Supplementary Note: Sequence Variation in a Minibinder Directed at the ASCH Domain-Containing Protein of a Patescibacteria Group Organism

The site considered here poses a problem of mixed chemistry. Acidic and basic side chains lie close together on its surface, with several aromatic rings and a few small polar residues between them. A charged binder residue can therefore find a partner of opposite sign and, within the same reach, a neighbour of like sign. A binder must place each charge with care and still bury enough surface against the rings. The target was the ASCH domain-containing protein from the Patescibacteria group, and the binder was a minibinder of 76 residues. All structures, and all changes in binding reported below, were computed; none was measured in an experiment.

Target sequence: MTKTHTVSIREVDRKFFKAIKDGTKITETRAATEKYRAIKEGDILDFVCGKDHVQKKVVGVKLFRTVEEMAGELGIKQIMPFVNSLEEMKQIYYSFPNYKEKIEEFGLVVFELE

Starting binder sequence: QDEDDDEDDRTGDNSPAARIKWAIRAAVIREMRALNYSERALRRVRRRFRRRRPGADAAEARRFFREMKRFVRRLR

The target's acidic residues at the site included Glu28, Glu34, Glu101, Glu104 and Glu105, its basic residues Arg10, Arg30, Lys35, Arg65 and Lys102, and its aromatic residues Tyr36, Tyr93, Phe96, Tyr99 and Phe106. The binder met them with an acidic N-terminal loop, a first helix carrying Trp22, Arg25, Ala26, Ile29, Arg30 and Arg33, and a second helix that contributed Arg46. In the starting model, Trp22 lay against target Asn98, Lys102 and Phe106, while binder Arg25 and Arg46 formed salt bridges with Glu105. In each round, mutations were made to the best design so far, called the baseline.

Round 1 tested Arg10Glu/Ala18Asn. The variant was predicted to associate far less readily than the baseline, which was retained. Binder Arg10, in the N-terminal loop, had rested against target Ser8, Arg10, Arg30 and Phe96 and hydrogen-bonded to Tyr99, despite the like charge of target Arg30. Ala18, on the first helix, only grazed Asn98. With both mutations the model gave no dependable placement of the binder. An acidic residue might have seemed suited to a spot near target arginines, so the contacts do not explain the result, and the two changes cannot be separated.

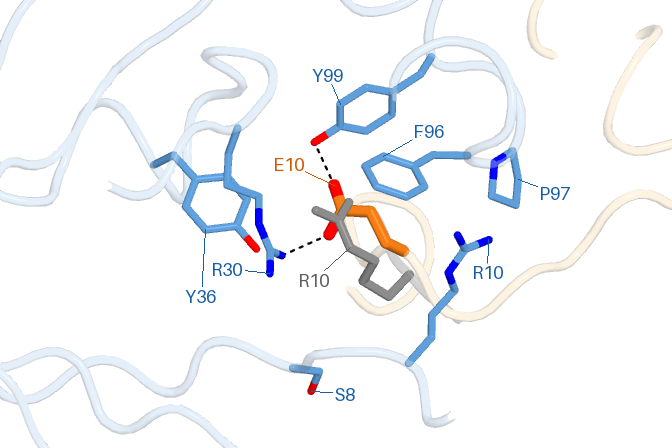
Close-up of the Arg10Glu mutation, with the old side chain in gray, the new one in orange and target residues, including Arg10, Arg30, Phe96 and Tyr99, in blue. The close-ups each come from a single predicted structure, whose polar contacts are dashed; the text goes by what most predictions agree on, which may be fewer bonds.

Round 2 tested Ile20Val/Arg46Gln. For this variant the predicted affinity showed a large gain, and it became the new baseline. Position 20, on the first helix, had no steady contact with the target before or after. On the second helix, Arg46 had lain against Glu105 and formed a salt bridge with it; Gln46 gave up that bridge but rested on both Glu105 and Phe106. Elsewhere, the backbone of binder Asp6 gained a hydrogen bond to Lys102, and binder Arg33 came near the like charge of target Arg65. The uncharged glutamine may suit a position shared between an acid and a ring, although Ile20Val was not tested apart from it.

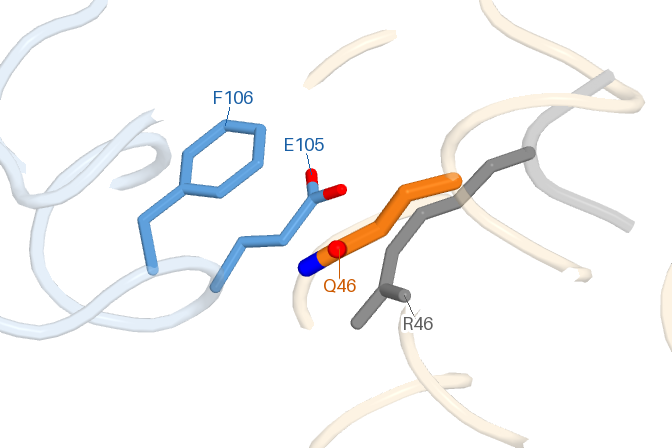
Close-up of the Arg46Gln mutation, with target residues Glu105 and Phe106.

Round 3 tested Arg10Thr/Ala26Tyr. The pair was, by prediction, a severe loss for binding, and the baseline stood. In that baseline, binder Arg10 formed a salt bridge with Glu28, its side chain hydrogen-bonded to the backbone of Thr29, and it lay against target Arg30, Phe96 and Tyr99. Ala26, on the first helix, sat against Glu101. No reliable placement was modelled for the variant. Threonine is short and uncharged and cannot replace the salt bridge to Glu28, which may have contributed, but the much larger Tyr26 arrived at the same time.

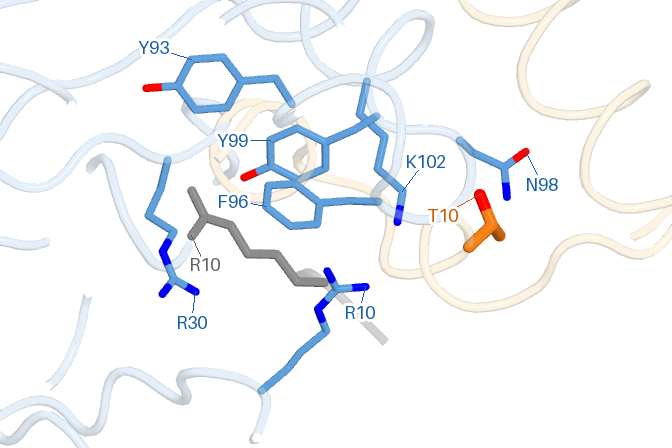
Close-up of the Arg10Thr mutation, with the variant laid onto the earlier design's pose and target residues including Arg30, Phe96 and Tyr99.

Round 4 tested Thr11Asn. Applied to this binder, the mutation was predicted to be beneficial for binding the target, and it was carried forward. Position 11 lies in the N-terminal loop. Thr11 had made no steady contact, whereas Asn11 rested against target Arg10. The likely reason is that a somewhat longer polar side chain can meet this arginine without adding another positive charge beside it.

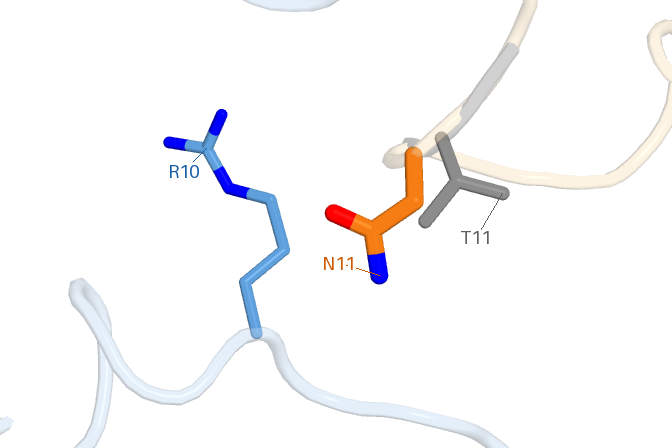
Close-up of the Thr11Asn mutation, with target residue Arg10.

Round 5 tested Glu7Asp. As a result of this mutation, predicted affinity toward the target was lost, and the baseline was unchanged. Glu7, also in the N-terminal loop, had lain against Thr33 and Phe106. Asp7 kept only a marginal contact with Thr33. Both residues are acidic, but aspartate is shorter, so reach rather than charge probably accounts for the difference.

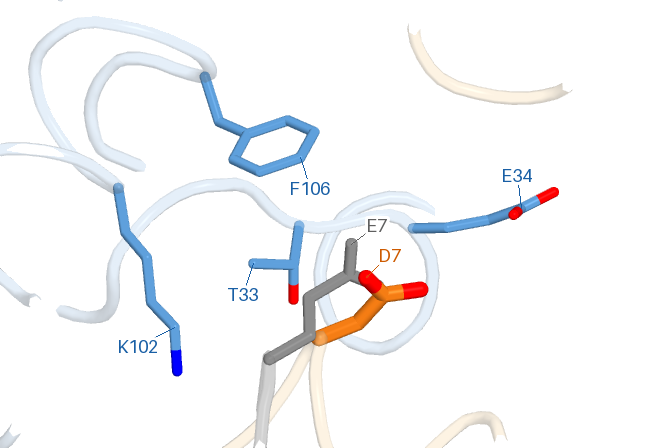
Close-up of the Glu7Asp mutation, with target residues Thr33, Glu34, Lys102 and Phe106.

Round 6 tested Asp4Glu/Gln46Lys. The variant was predicted to associate far less readily than the baseline, and neither mutation was kept. Position 4, in the loop, was free of steady contact with either residue. Gln46 had hydrogen-bonded through its side chain to the backbone of Glu105 and rested on Glu105 and Phe106; Lys46 instead formed a salt bridge with Glu105. The binder also moved on the target. Binder Asp8 gained a hydrogen bond to Ser8, and Asp9 gained a salt bridge with Arg30 and a hydrogen bond to Tyr36, while the Asp6 backbone bond to Lys102 and the Glu7 contacts with Thr33 and Phe106 disappeared. It seems that the new charged contacts did not repay what was given up, though the two mutations were not tested separately.

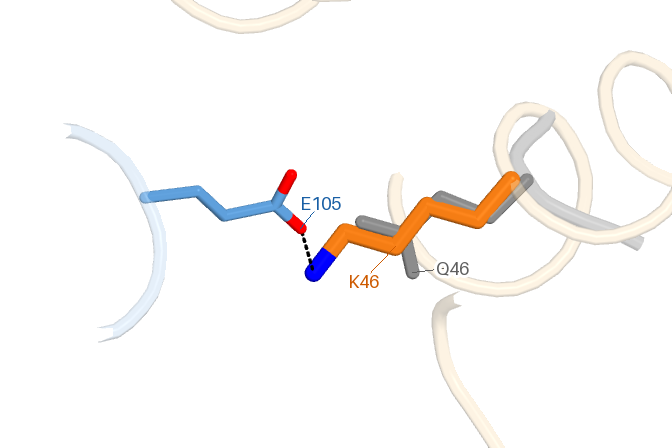
Close-up of the Gln46Lys mutation, with the old binder laid onto the new pose and target residue Glu105.

Round 7 tested Asp13Tyr. Predicted affinity fell, and the baseline was retained. Position 13 lies in the loop ahead of the first helix. The backbone of Asp13 had hydrogen-bonded to Asn98, and after the mutation only a faint contact with Asn98 remained. Binder Arg25 also ceased to rest against Glu105. Because the lost bond came from the backbone, the bulky tyrosine may have harmed binding by disturbing the loop rather than by removing a useful side chain.

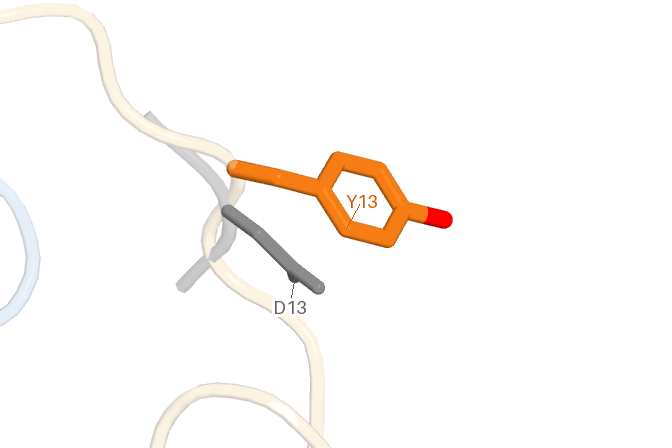
Close-up of the Asp13Tyr mutation, where no target residue is close enough to be drawn.

Round 8 tested Arg25Lys/Arg33Lys. Together these mutations were modelled as a large loss for binding, so both arginines stayed. Both positions are on the first helix. Arg25 had rested on Glu105 and formed a salt bridge with it; the side chain of Arg33 had hydrogen-bonded to the backbone of Glu104 and Glu105, close to the like charge of target Arg65. The variant had no trustworthy modelled placement. Lysine preserves the positive charge but offers fewer hydrogen-bonding groups than arginine, which may matter here. Which substitution did more harm remains unknown.

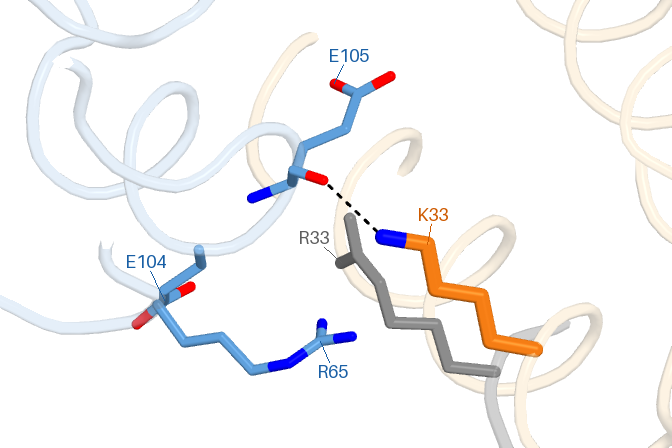
Close-up of the Arg33Lys mutation, with target residues Arg65, Glu104 and Glu105.

Round 9 tested Arg19Glu/Gln46Trp. Applied to this binder, the pair was predicted to be strongly detrimental to binding the target, and the baseline stood. Arg19, on the first helix, had made only a marginal contact with Asn98, whereas Gln46 held its hydrogen bond to the backbone of Glu105 and its contacts with Glu105 and Phe106. The model could not place the variant with confidence. Tryptophan is far bulkier than glutamine and may not have fitted the same space, but the charge reversal at position 19 could also have contributed.

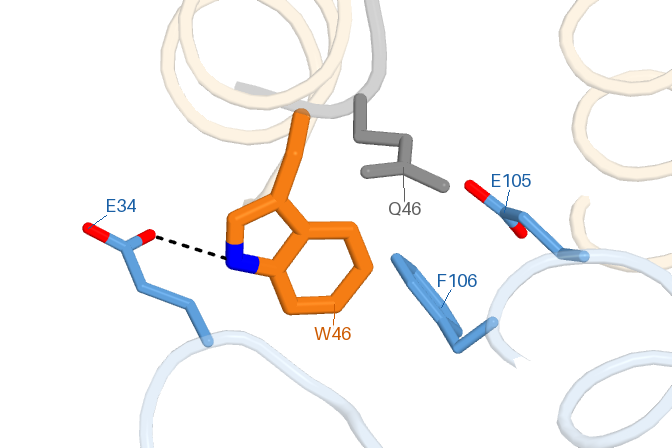
Close-up of the Gln46Trp mutation, with target residues Glu34, Glu105 and Phe106.

Round 10 tested Glu7Asp/Ala23Asp. As a result of these mutations, much predicted affinity toward the target was lost, and neither was adopted. Glu7 had again been in contact with Thr33 and Phe106, and Ala23, on the first helix, lay at the edge of Glu101. The variant gave no settled arrangement. Glu7Asp alone had been predicted to cost less, which suggests that Asp23 added to the harm, plausibly by bringing a negative charge toward Glu101.

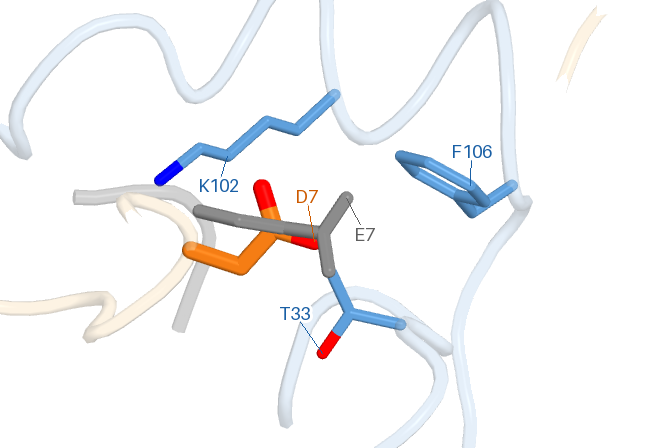
Close-up of the Glu7Asp mutation, with target residues Thr33, Lys102 and Phe106.

Round 11 tested Ala18Asn/Gln46Asn. The variant was predicted to associate much less readily than the baseline, which was left as it was. Ala18 had only skimmed Asn98, while Gln46 had both its hydrogen bond to the backbone of Glu105 and its contacts with Glu105 and Phe106. No dependable placement was obtained. Asparagine carries the same amide group as glutamine on a shorter side chain, so it may have fallen short at position 46, although Asn18 cannot be excluded as a cause.

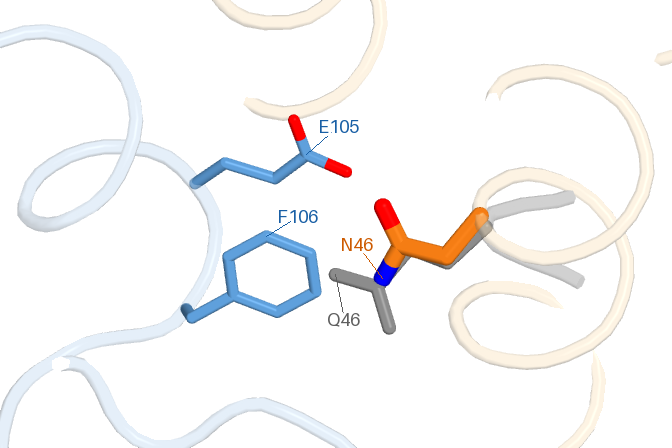
Close-up of the Gln46Asn mutation, with the variant laid onto the earlier design's pose and target residues Glu105 and Phe106.

Round 12 tested Arg50Tyr. The predicted affinity was at parity, and the baseline was kept. Arg50, in the loop after the second helix, had formed a salt bridge with Glu34. Tyr50 gave this up and lay against Phe106 instead, while Glu7 lost its contacts with Thr33 and Phe106. A new contact between aromatic rings may have roughly offset the lost ones.

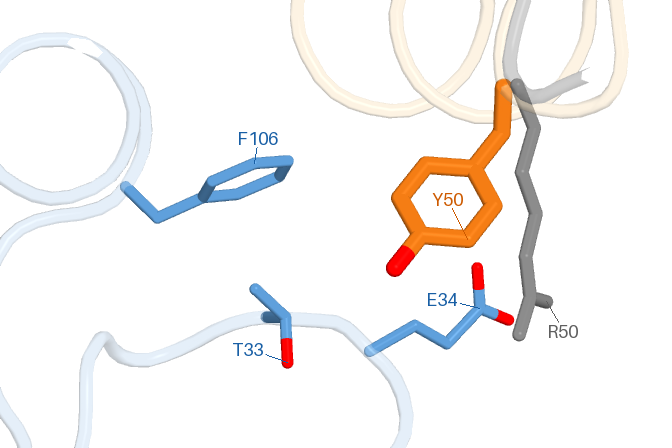
Close-up of the Arg50Tyr mutation, with target residues Thr33, Glu34 and Phe106.

Round 13 tested Arg10Pro/Arg47Ala. The pair was, by prediction, a heavy loss for binding, and the baseline did not change. Pro10 still touched target Arg10 and Phe96, but the salt bridge with Glu28 and the hydrogen bond to the backbone of Thr29 were gone. On the second helix, Arg47 had formed a salt bridge with Glu34, and Ala47 reached nothing. The binder settled differently: Asp8 exchanged its hydrogen bond to Thr33 and its contact with Lys35 for a hydrogen bond to Ser8, Asp9 engaged Tyr99, and Glu7 left Phe106. Both mutations removed a positive charge that had been paired with an acid, a plausible shared cause.

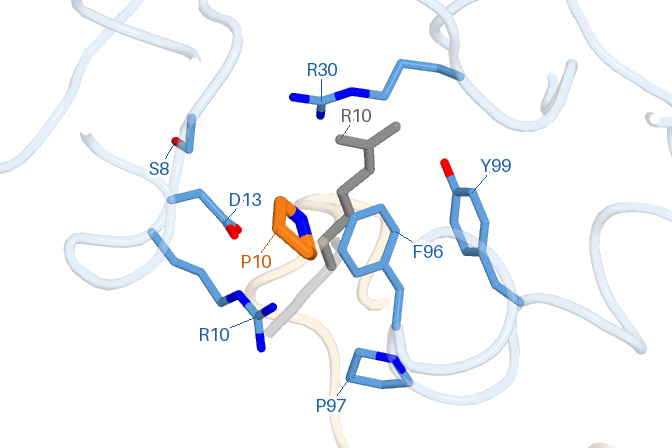
Close-up of the Arg10Pro mutation, with target residues including Arg10, Arg30, Phe96 and Tyr99.

Round 14 tested Arg10Lys/Ala23Phe. Applied to this binder, the pair was predicted to be detrimental to binding the target, and it was set aside. Lys10 kept the salt bridge with Glu28 and lay against target Arg10, Arg30 and Phe96, but it lost the hydrogen bond to the backbone of Thr29 and the contact with Tyr99. Phe23 touched Glu101 no more firmly than Ala23 had. Positive charge alone may not replace all that arginine does at position 10, though Phe23 may share the blame.

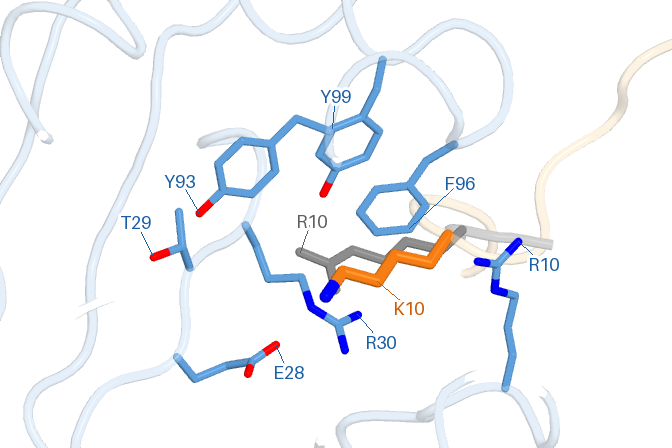
Close-up of the Arg10Lys mutation, with target residues including Glu28, Thr29, Phe96 and Tyr99.

Round 15 tested Arg30Val/Arg76Gln. As a result of these mutations, predicted affinity toward the target was gained, and the variant became the baseline. Binder Arg30, on the first helix, had formed a salt bridge with Glu104; Val30 simply rested against that residue. Position 76, at the C-terminal end, made no steady contact before or after. Binder Arg33 now lay against target Arg65, and Gln46 hydrogen-bonded to Glu105 without using that residue's backbone. The contacts do not clearly explain why losing a salt bridge should help.

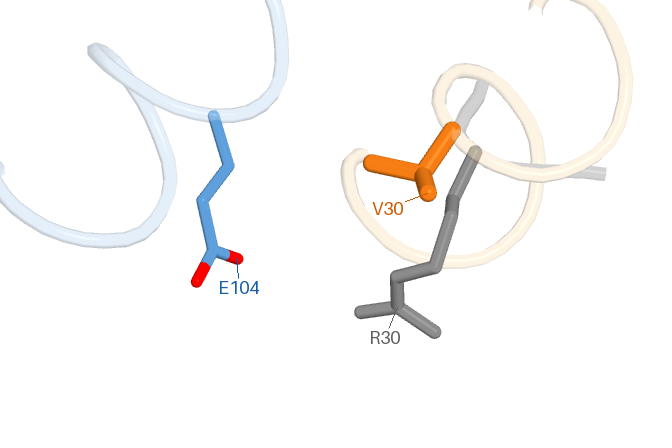
Close-up of the Arg30Val mutation, with target residue Glu104.

Round 16 tested Glu7Leu/Ala23Met. The predicted affinity showed a large loss, and the baseline remained in place. Glu7 had lain against Thr33 and Phe106, with the like charge of Glu34 nearby. Leu7 removed that like-charge pairing but made only slight contact with Thr33, Lys102 and Phe106. Met23, like Ala23, merely brushed Glu101. The weaker contacts at position 7 are a possible cause, but the effect of Met23 was not isolated.

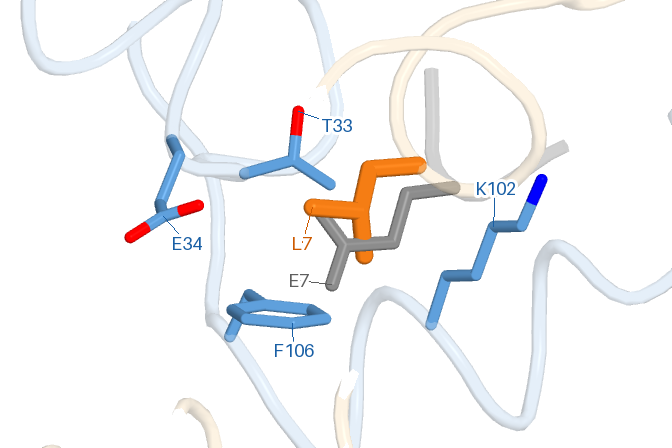
Close-up of the Glu7Leu mutation, with target residues Thr33, Glu34, Lys102 and Phe106.

Round 17 tested Glu7Asp/Ala26Arg. The variant was predicted to associate far less readily than the baseline, and it was not carried forward. Asp7 retained only a trace of contact, with Lys102. Arg26 rested on Glu101 and Glu104 and formed a salt bridge with Glu104, and Asp9 gained contacts with target Arg30, Tyr36 and Tyr99. In exchange, Asn11 left target Arg10, Arg25 no longer rested on Glu105, and Val30 left Glu104. The larger Arg26 may have displaced its neighbours on the helix, while the shortened residue at position 7 probably also contributed.

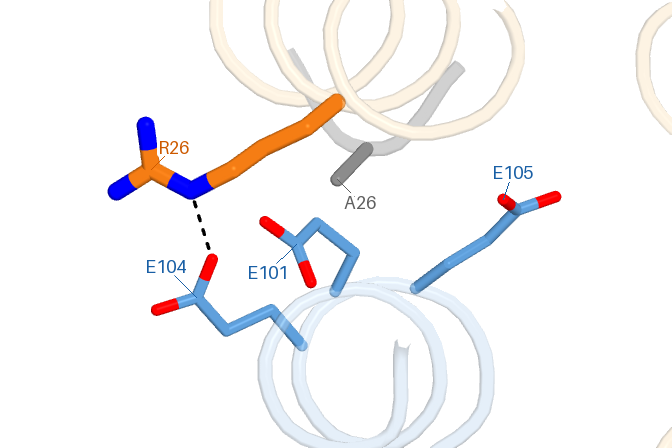
Close-up of the Ala26Arg mutation, with target residues Glu101, Glu104 and Glu105.

Round 18 tested Gln46Arg. On its own, this mutation was modelled as a large loss for binding, and Gln46 was retained. Gln46 had hydrogen-bonded to Glu105 and rested on Glu105 and Phe106. With arginine, the residue of the starting design, the model no longer gave a dependable placement. An opposite charge near Glu105 was evidently not sufficient in this background, perhaps because the position also borders the uncharged ring of Phe106.

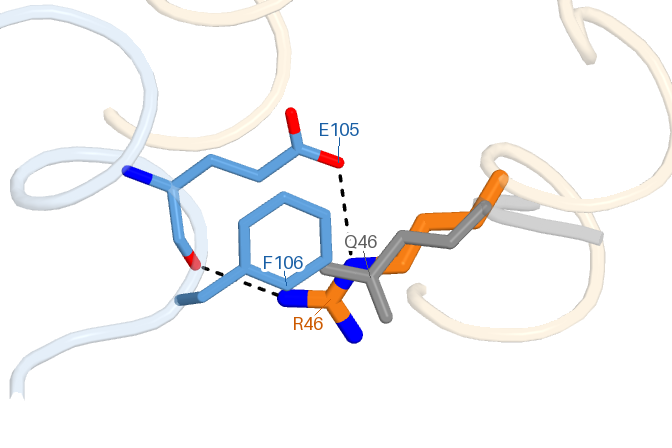
Close-up of the Gln46Arg mutation, with target residues Glu105 and Phe106.

The best design overall was therefore the one reached in round 15. It differs from the starting binder by Thr11Asn, Ile20Val, Arg30Val, Arg46Gln and Arg76Gln, and it was predicted to bind far better than that starting point, with a confidently modelled interface.

Final binder sequence: QDEDDDEDDRNGDNSPAARVKWAIRAAVIVEMRALNYSERALRRVQRRFRRRRPGADAAEARRFFREMKRFVRRLQ

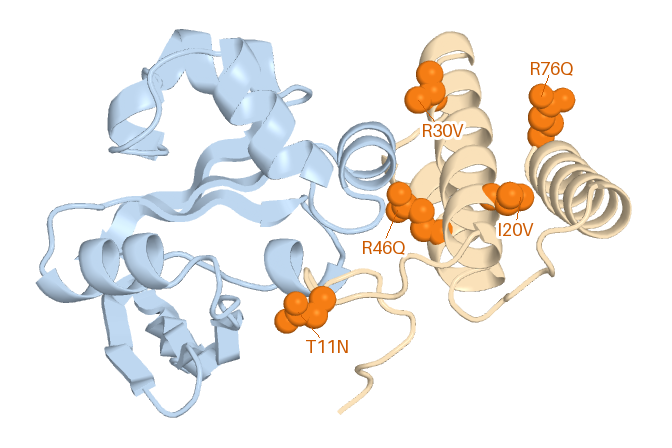
The whole final complex, with the target in pale blue, the binder in pale orange and the side chains that differ from the start shown as orange spheres.

Taken together, the predictions favor a binder that anchors its N-terminal loop with arginine at position 10, where it can pair with Glu28, hydrogen-bond to the backbone of Thr29 and lie against Phe96 and Tyr99. Glutamate, threonine, proline and lysine were all predicted to be worse there, though always alongside a second mutation. Position 7 favors glutamate: aspartate alone weakened predicted binding, and leucine did no better in its pair. Asparagine at position 11 suits target Arg10, and position 13 is better left as aspartate than filled with tyrosine.

On the helices, Trp22 covers Asn98, Glu101, Lys102 and Phe106 in the final model, but it was never varied. Arg25 and Arg33 appear to need arginine rather than lysine near Glu104 and Glu105, although they were tested only together. Position 46 calls for glutamine, which is uncharged and long enough to serve both Glu105 and Phe106. Arginine there was predicted to be much worse by itself, as were lysine, tryptophan and asparagine in combinations. Valine at position 30 is favored, with some doubt because Arg76Gln came with it. Position 50 tolerates either arginine or tyrosine.

What the predictions advise against is crowding the small alanines at positions 18, 23 and 26, since every larger residue tried there belonged to a losing pair, and assuming that an added salt bridge will pay for lost contacts. On this surface, a well-fitted side chain was often predicted to matter more than another charge.